Designing an antibody Fv against a transporting ATPase

The binder covers a surface of helices and adjoining loops on a transporting ATPase from Gammaproteobacteria, possibly just one domain of that protein. All structures and binding outcomes here are computed; none is measured.

Target: MNLTGRTDAVQAEFEKVEIKPQAVEWILSASCGFRFQVSCDNLSGDREPDRVVFTLKVREQVLRYLVQGMPERTQILSDRLRAYYKIDSLTAVHFPVPS

Starting binder: VH: QVQLQQSGAELMNPGASVKISCKSTGYIFTNNAIEWVKQRPGHGLEWMGEIHAKKGLANHNEKFKGKAIFTADASSNTAYMELSSLTSEDSAVYYCARRRNEPGGPLDYWGQGTLVTVSA VL: DVLMTQTPLSLPVSLGDQASISCRSSQTLDDDDGDNDLEWYLQKPGQSPKLLIYKVSKRASGVPDRVSGSGSGTDFTLKISRVEAEDLGVYYCFQSDVLSDTFGGGTKLEIK

Computed backbone of the complex, before any changes:
Amino acid sequence: MNLTGRTDAVQAEFEKVEIKPQAVEWILSASCGFRFQVSCDNLSGDREPDRVVFTLKVREQVLRYLVQGMPERTQILSDRLRAYYKIDSLTAVHFPVPS
Amino acid sequence: QVQLQQSGAELMNPGASVKISCKSTGYIFTNNAIEWVKQRPGHGLEWMGEIHAKKGLANHNEKFKGKAIFTADASSNTAYMELSSLTSEDSAVYYCARRRNEPGGPLDYWGQGTLVTVSA
Amino acid sequence: DVLMTQTPLSLPVSLGDQASISCRSSQTLDDDDGDNDLEWYLQKPGQSPKLLIYKVSKRASGVPDRVSGSGSGTDFTLKISRVEAEDLGVYYCFQSDVLSDTFGGGTKLEIK
């Protein structure tokens, strides 16, 4: 159990329910040219090193959406936002590896 | 008629590199990702990764990062996989497959497979 | 990664029998809208794999009604109501989750 009282099972459940929504958030933020940082607020406390690991997992999901296709509403909104903010396409450079 | 045609069998020396092609016909190549799947003799299927032909973006199964490189050439409707530093563990049939263009889409069309044999 | 465990590894049958193949995931597959990204593929001897079932229960084009899929959560099943010679081969389940795509180990359907 971690310092927040969370087990590995609870951490896995957080990631299961949060990775896809946060990947959508990142895609939409990038569609506006904005920076994005993952939210770990539901996992608050002493898991600061895990933010980098979680960001990498969310990034992997973003790249899968870009390669395989994203949810229809996300694609529509991304297209409209990119047109407004003058971003032609989203590529890996819009989703930097965390440092 | 959607068809994925792979390059022919390869007999390779240990330590060499090999590049396998997967040519697509019968659909708009740039609309879909191409998946790569490994099957060792007497073993099951193993997902290696994918590439989107238009976007040039690739995802890897972590196990194959550093082993496999995926590329695509939209002008020839061909995806490629390059395997480096070959060992006997790389002796397998390698399939390409098209992923249907939707989130979590299935592998709806498959190439015929390419046998790679790495001599001892 | 999500581990996909298939049972049995080998399933000998007589033609006309019902066959049932199990696939179990090491974690619950995504079901935000009640759909799981779980598929079944058949590889006949000497052939490439062929898509049979996607989204747990939807049959791909050309797949006969006697082939059906079901399941949810961690437990998924492929059933063939009356096995024919064209059904013989190795069946693989496959999941496409955010973490990694993984195949099950395979179930060989063969004549006893």

Numbering is sequential along each chain. Binder residues are marked VH or VL, and unmarked residues are the target's. Each candidate is compared with the incumbent, the best design so far.

Problem: Following VH Glu50Val and VH His52Met, how does the binder compare with the starting design?

Solution: It is predicted to bind worse. Both changes make CDR-H2 more hydrophobic, but neither design is placed reliably on the target, so contacts cannot explain the result.

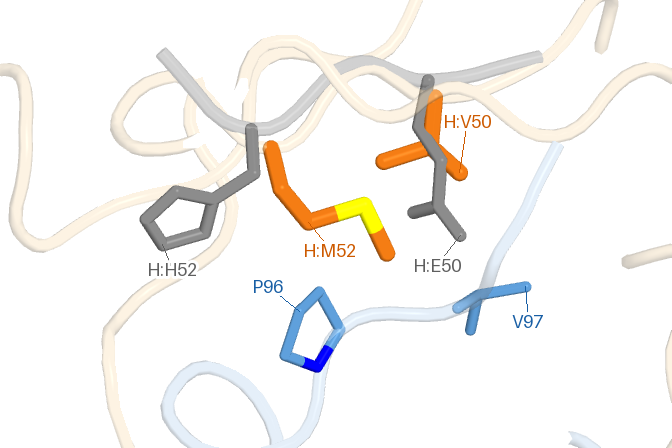
VH Glu50Val and VH His52Met near Pro96 and Val97, with old side chains gray, new ones orange and target residues blue. Each close-up shows one of several predicted models, with close polar atoms joined by dashes; the discussion ignores those that don't recur across predictions.

Problem: Are VH Ala58Ile and VH Arg99Lys likely to harm binding?

Solution: Yes, the prediction is unfavorable. One adds bulk to CDR-H2 and the other shortens a positive side chain in CDR-H3. The binding position remains too uncertain to say why.

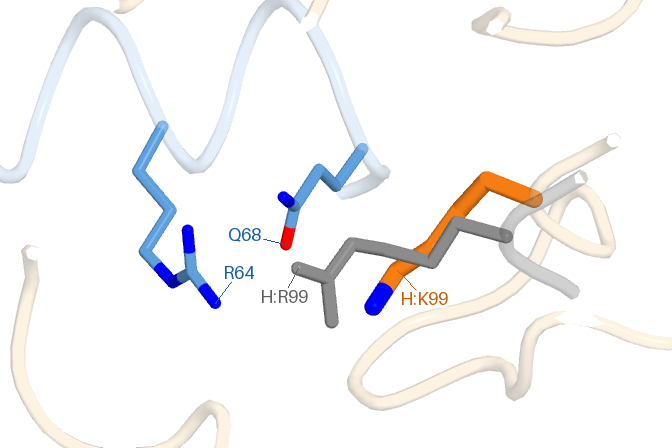
VH Arg99Lys with Arg64 and Gln68.

Problem: Would the variant with VH Asn101Lys and VH Gly104Asn be preferred over the incumbent?

Solution: No, predicted binding is about equal. In CDR-H3, the lysine grazes Gln68 and the new asparagine makes a backbone hydrogen bond to it, but the starting design stays.

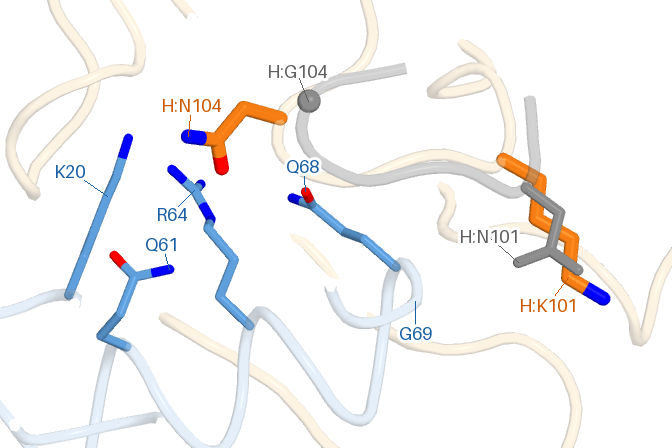
VH Asn101Lys and VH Gly104Asn with Lys20, Gln61, Arg64, Gln68 and Gly69.

Problem: How do VH Asn59Gly and VL Asp101Glu affect complex formation?

Solution: It is predicted to be disfavored. CDR-H2 loses a side chain and a CDR-L3 acid lengthens. Without a dependable model of either complex, the cause is unclear.

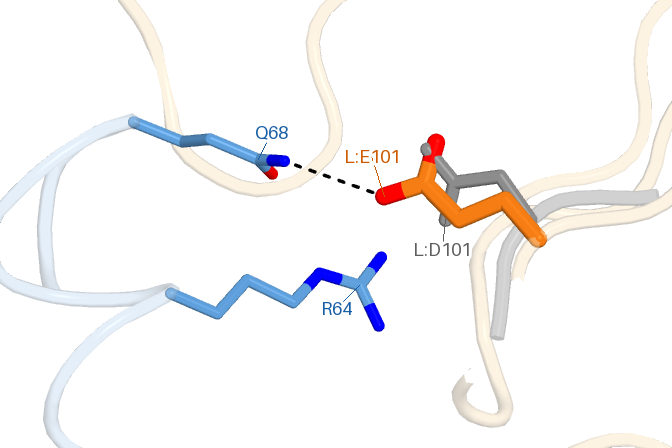
VL Asp101Glu with Arg64 and Gln68.

Problem: Is binding diminished in the VH His52Ser variant?

Solution: No, it is predicted to be enhanced. The previously unsettled binder now has a defined position, with the serine against Val67. A smaller side chain may let CDR-H2 sit closer. This becomes the incumbent.

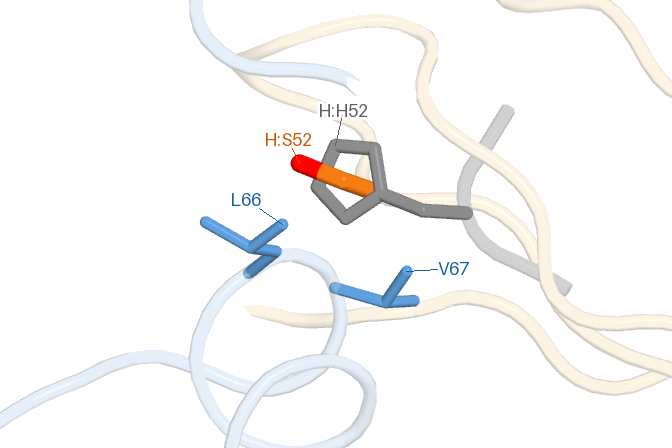
VH His52Ser with Leu66 and Val67.

Problem: Following VH Arg99Gly and VL Leu99Tyr, how does the binder compare with the incumbent?

Solution: Predicted binding is weaker. The arginine lies near the like-charged Arg64 but also rests on Gln68; glycine keeps no lasting contact. In CDR-L3, tyrosine meets Glu60 and Arg64 as leucine does, but loses a backbone hydrogen bond to Glu60. These losses may outweigh a new salt bridge from VH Glu50 to Arg64.

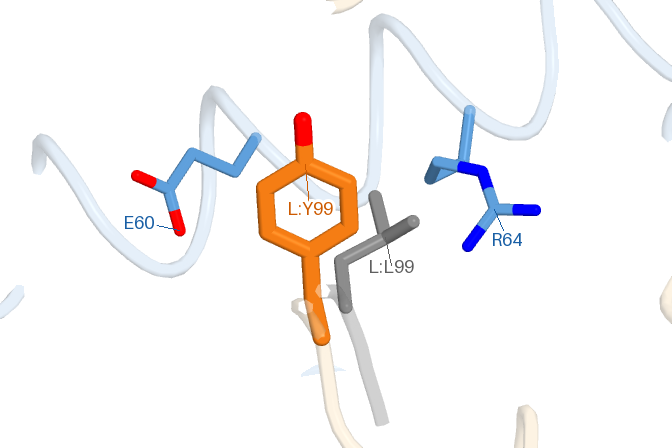
VL Leu99Tyr with Glu60 and Arg64.

Problem: Are VH Leu57Ile and VL Asp101Glu likely to harm binding?

Solution: No, a large benefit is predicted. In CDR-H2, leucine contacts Leu66, whereas isoleucine also reaches Leu63 and Val67, apparently fitting this hydrophobic patch better. The longer glutamate keeps the Arg64 salt bridge and adds a hydrogen bond to Gln68. Elsewhere, VH Lys55 gains hydrogen bonds to Ser89 and the Leu90 backbone, and VH Glu102 pairs backbones with Gln68. Both changes carry forward, their shares unresolved.

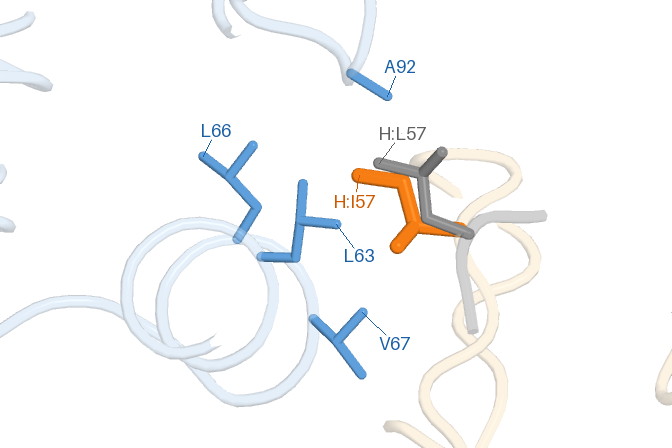
VH Leu57Ile with Leu63, Leu66, Val67 and Ala92.

Problem: Would the VL Asp30Glu variant be preferred over the incumbent?

Solution: No, neither is predicted to bind better. This CDR-L1 aspartate skims Lys16 and Lys20, and glutamate skims only Lys16. The charge is unchanged and the contact marginal, which may explain the tie. Aspartate stays.

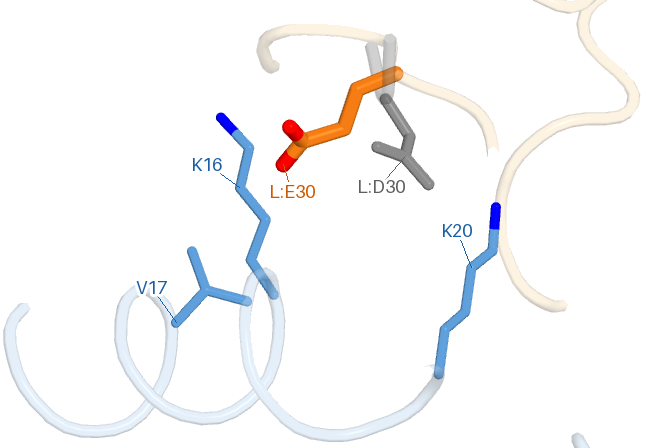
VL Asp30Glu with Lys16, Val17 and Lys20.

Problem: How do VL Ser96Pro and VL Leu99Val affect complex formation?

Solution: The model disfavors it. Proline preserves the backbone hydrogen bond to Arg64, but valine trades leucine's Arg64 contact for Gln61. VL Asp97 loses its backbone bond to Lys20, suggesting that the pair disturbs CDR-L3.

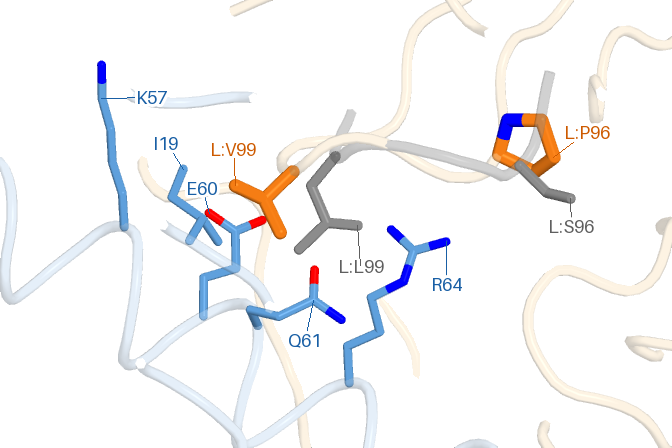
VL Ser96Pro and VL Leu99Val with Ile19, Lys57, Glu60, Gln61 and Arg64.

Problem: Is binding diminished in the VH Ser52His variant?

Solution: Yes, predicted binding falls sharply. Both residues touch Val67, but with histidine VH Lys55 abandons Ser89 and Leu90 for Leu66. The larger ring probably displaces CDR-H2.

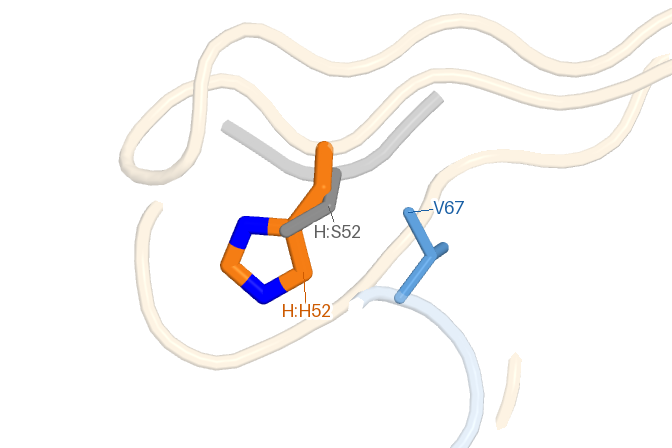
VH Ser52His with Val67.

Problem: Following VH Ile57Val and VL Glu101Gln, how does the binder compare with the incumbent?

Solution: It is expected to bind worse. The shorter valine no longer reaches Leu63. Uncharged glutamine gives up the Arg64 salt bridge and Gln68 hydrogen bond, merely brushing both residues. Either loss could be responsible.

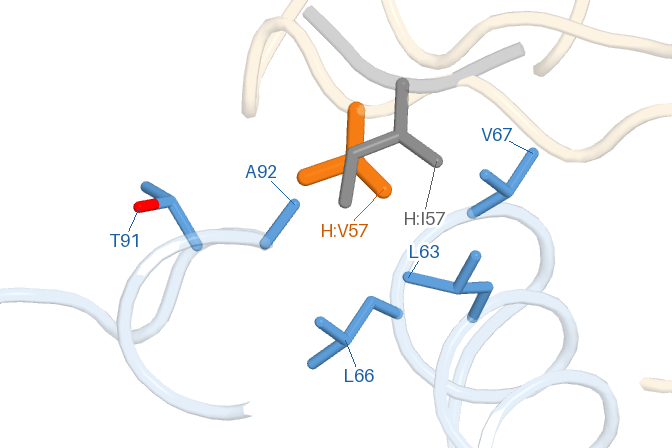
VH Ile57Val with Leu63, Leu66, Val67, Thr91 and Ala92.

Problem: Are VH Pro103Trp and VL Thr28Gln likely to harm binding?

Solution: Yes, harm is predicted. Tryptophan covers the same Tyr65, Gly69, Met70 and Pro71 as proline, but neighboring VH Glu102 and VH Gly104 lose their backbone bonds to Gln68. Proline may hold CDR-H3 in shape. In CDR-L1, glutamine also forfeits a backbone bond to Lys16, so the cause is not isolated.

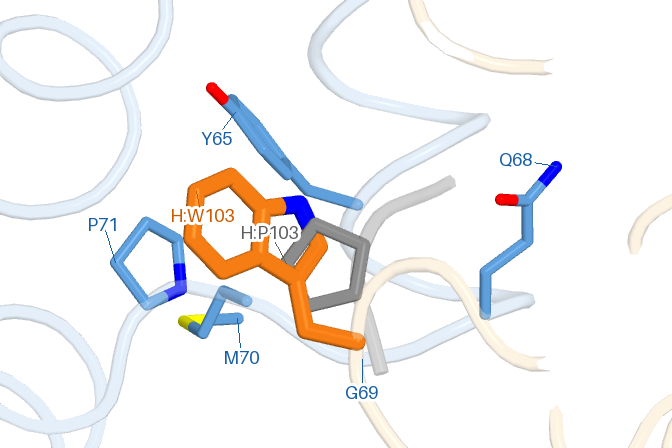
VH Pro103Trp with Tyr65, Gln68, Gly69, Met70 and Pro71.

Problem: Would the VH Arg99Asn variant be preferred over the incumbent?

Solution: No, the incumbent is predicted to bind far better. Asparagine keeps the Gln68 contact and even adds a hydrogen bond. However, VH Lys55 lets go of Ser89 and Leu90, and VH Ile57 leaves Leu63. Arginine seems to help position the wider interface.

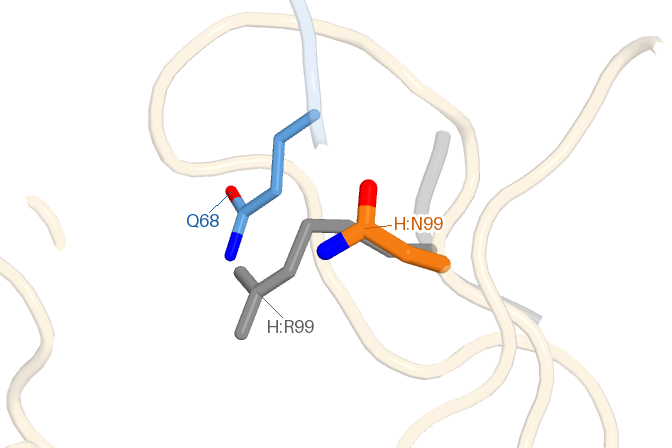
VH Arg99Asn with Gln68.

Problem: How does VL Asp32Tyr affect complex formation?

Solution: It is predicted to be favored. The aspartate has no stable contact, while tyrosine lies against Lys20, Pro21 and Val24, and VL Asp30 settles against Lys20. The ring plausibly buries nonpolar surface that a short acid leaves uncovered. This becomes the incumbent.

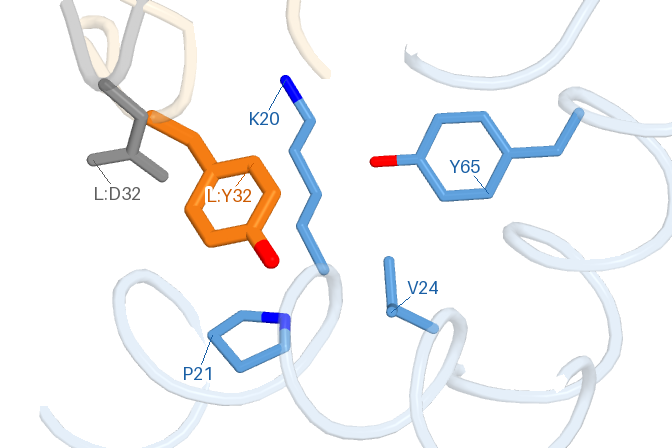
VL Asp32Tyr with Lys20, Pro21, Val24 and Tyr65.

Problem: Is binding diminished with VH Ile57Leu and VL Tyr32Asp?

Solution: Yes, greatly, by prediction. Leucine loses Leu63 and Ala92, and aspartate has only glancing contacts in place of tyrosine's packing. VH Lys55 again releases Ser89 and Leu90. The drop exceeds tyrosine's earlier gain, hinting that isoleucine matters too.

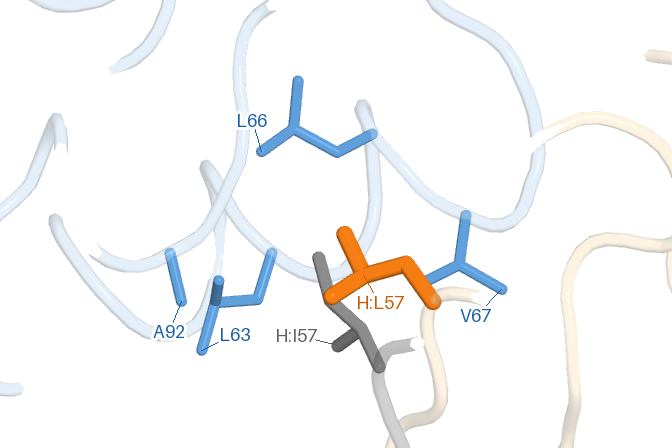
VH Ile57Leu with Leu63, Leu66, Val67 and Ala92.

Problem: Following VH Glu50Asp and VH Arg99Phe, how does the binder compare with the incumbent?

Solution: Modelled binding is poorer. The shorter aspartate keeps the hydrogen bond to Gln68 but loses glutamate's packing against it and Val67. Phenylalanine still touches Gln68, yet the VH Glu102 backbone bond to it disappears. Either change may loosen the fit.

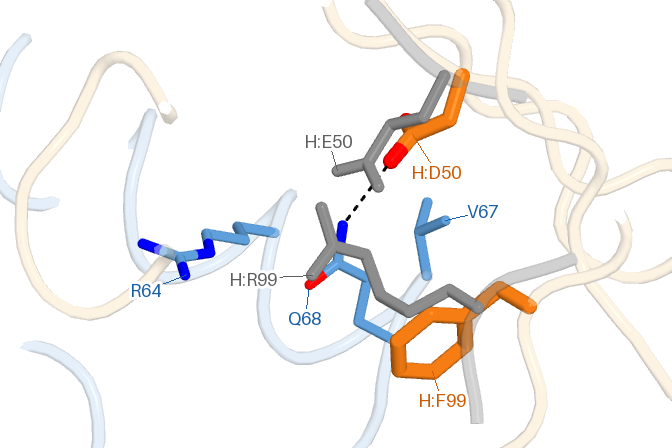
VH Glu50Asp and VH Arg99Phe with Arg64, Val67 and Gln68.

The best design carries VH His52Ser, VH Leu57Ile, VL Asp32Tyr and VL Asp101Glu. It has a confidently modelled interface and is predicted to bind far better than the start.

Final binder: VH: QVQLQQSGAELMNPGASVKISCKSTGYIFTNNAIEWVKQRPGHGLEWMGEISAKKGIANHNEKFKGKAIFTADASSNTAYMELSSLTSEDSAVYYCARRRNEPGGPLDYWGQGTLVTVSA VL: DVLMTQTPLSLPVSLGDQASISCRSSQTLDDYDGDNDLEWYLQKPGQSPKLLIYKVSKRASGVPDRVSGSGSGTDFTLKISRVEAEDLGVYYCFQSDVLSETFGGGTKLEIK

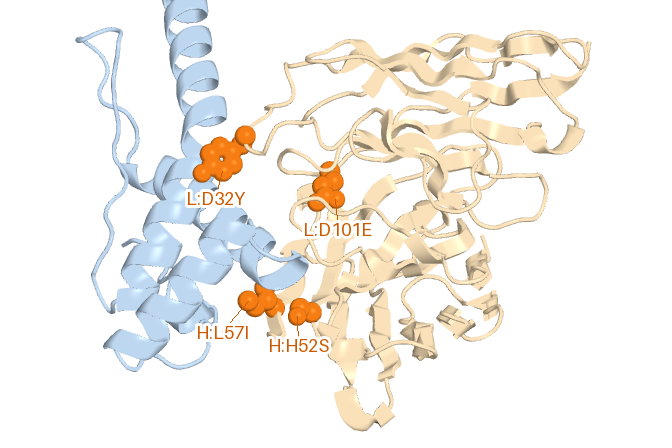
The final complex, with the target pale blue, the binder pale orange and changed side chains as orange spheres.

The predictions favor covering the target's hydrophobic patches while satisfying the polar residues between them. Leu63, Leu66, Val67 and Ala92 suit isoleucine at VH 57, with a small serine at VH 52 and VH Lys55 free to reach Ser89 and Leu90. Lys20, Pro21 and Val24 suit an aromatic ring at VL 32, with VL Asp30 and VL Asp97 meeting the lysine's charge. Arg64 and Gln68 suit a long acid at VL 101, while Gln68 also engages VH Glu50, VH Arg99 and the CDR-H3 backbone beside VH Pro103.

The clearest things to avoid are histidine at VH 52 and asparagine at VH 99, where every other replacement tried also fares worse, though alongside another change. Paired changes likewise caution against shortening VH 50 or VH 57, neutralizing VL 101, or replacing VH Pro103 or VL Leu99.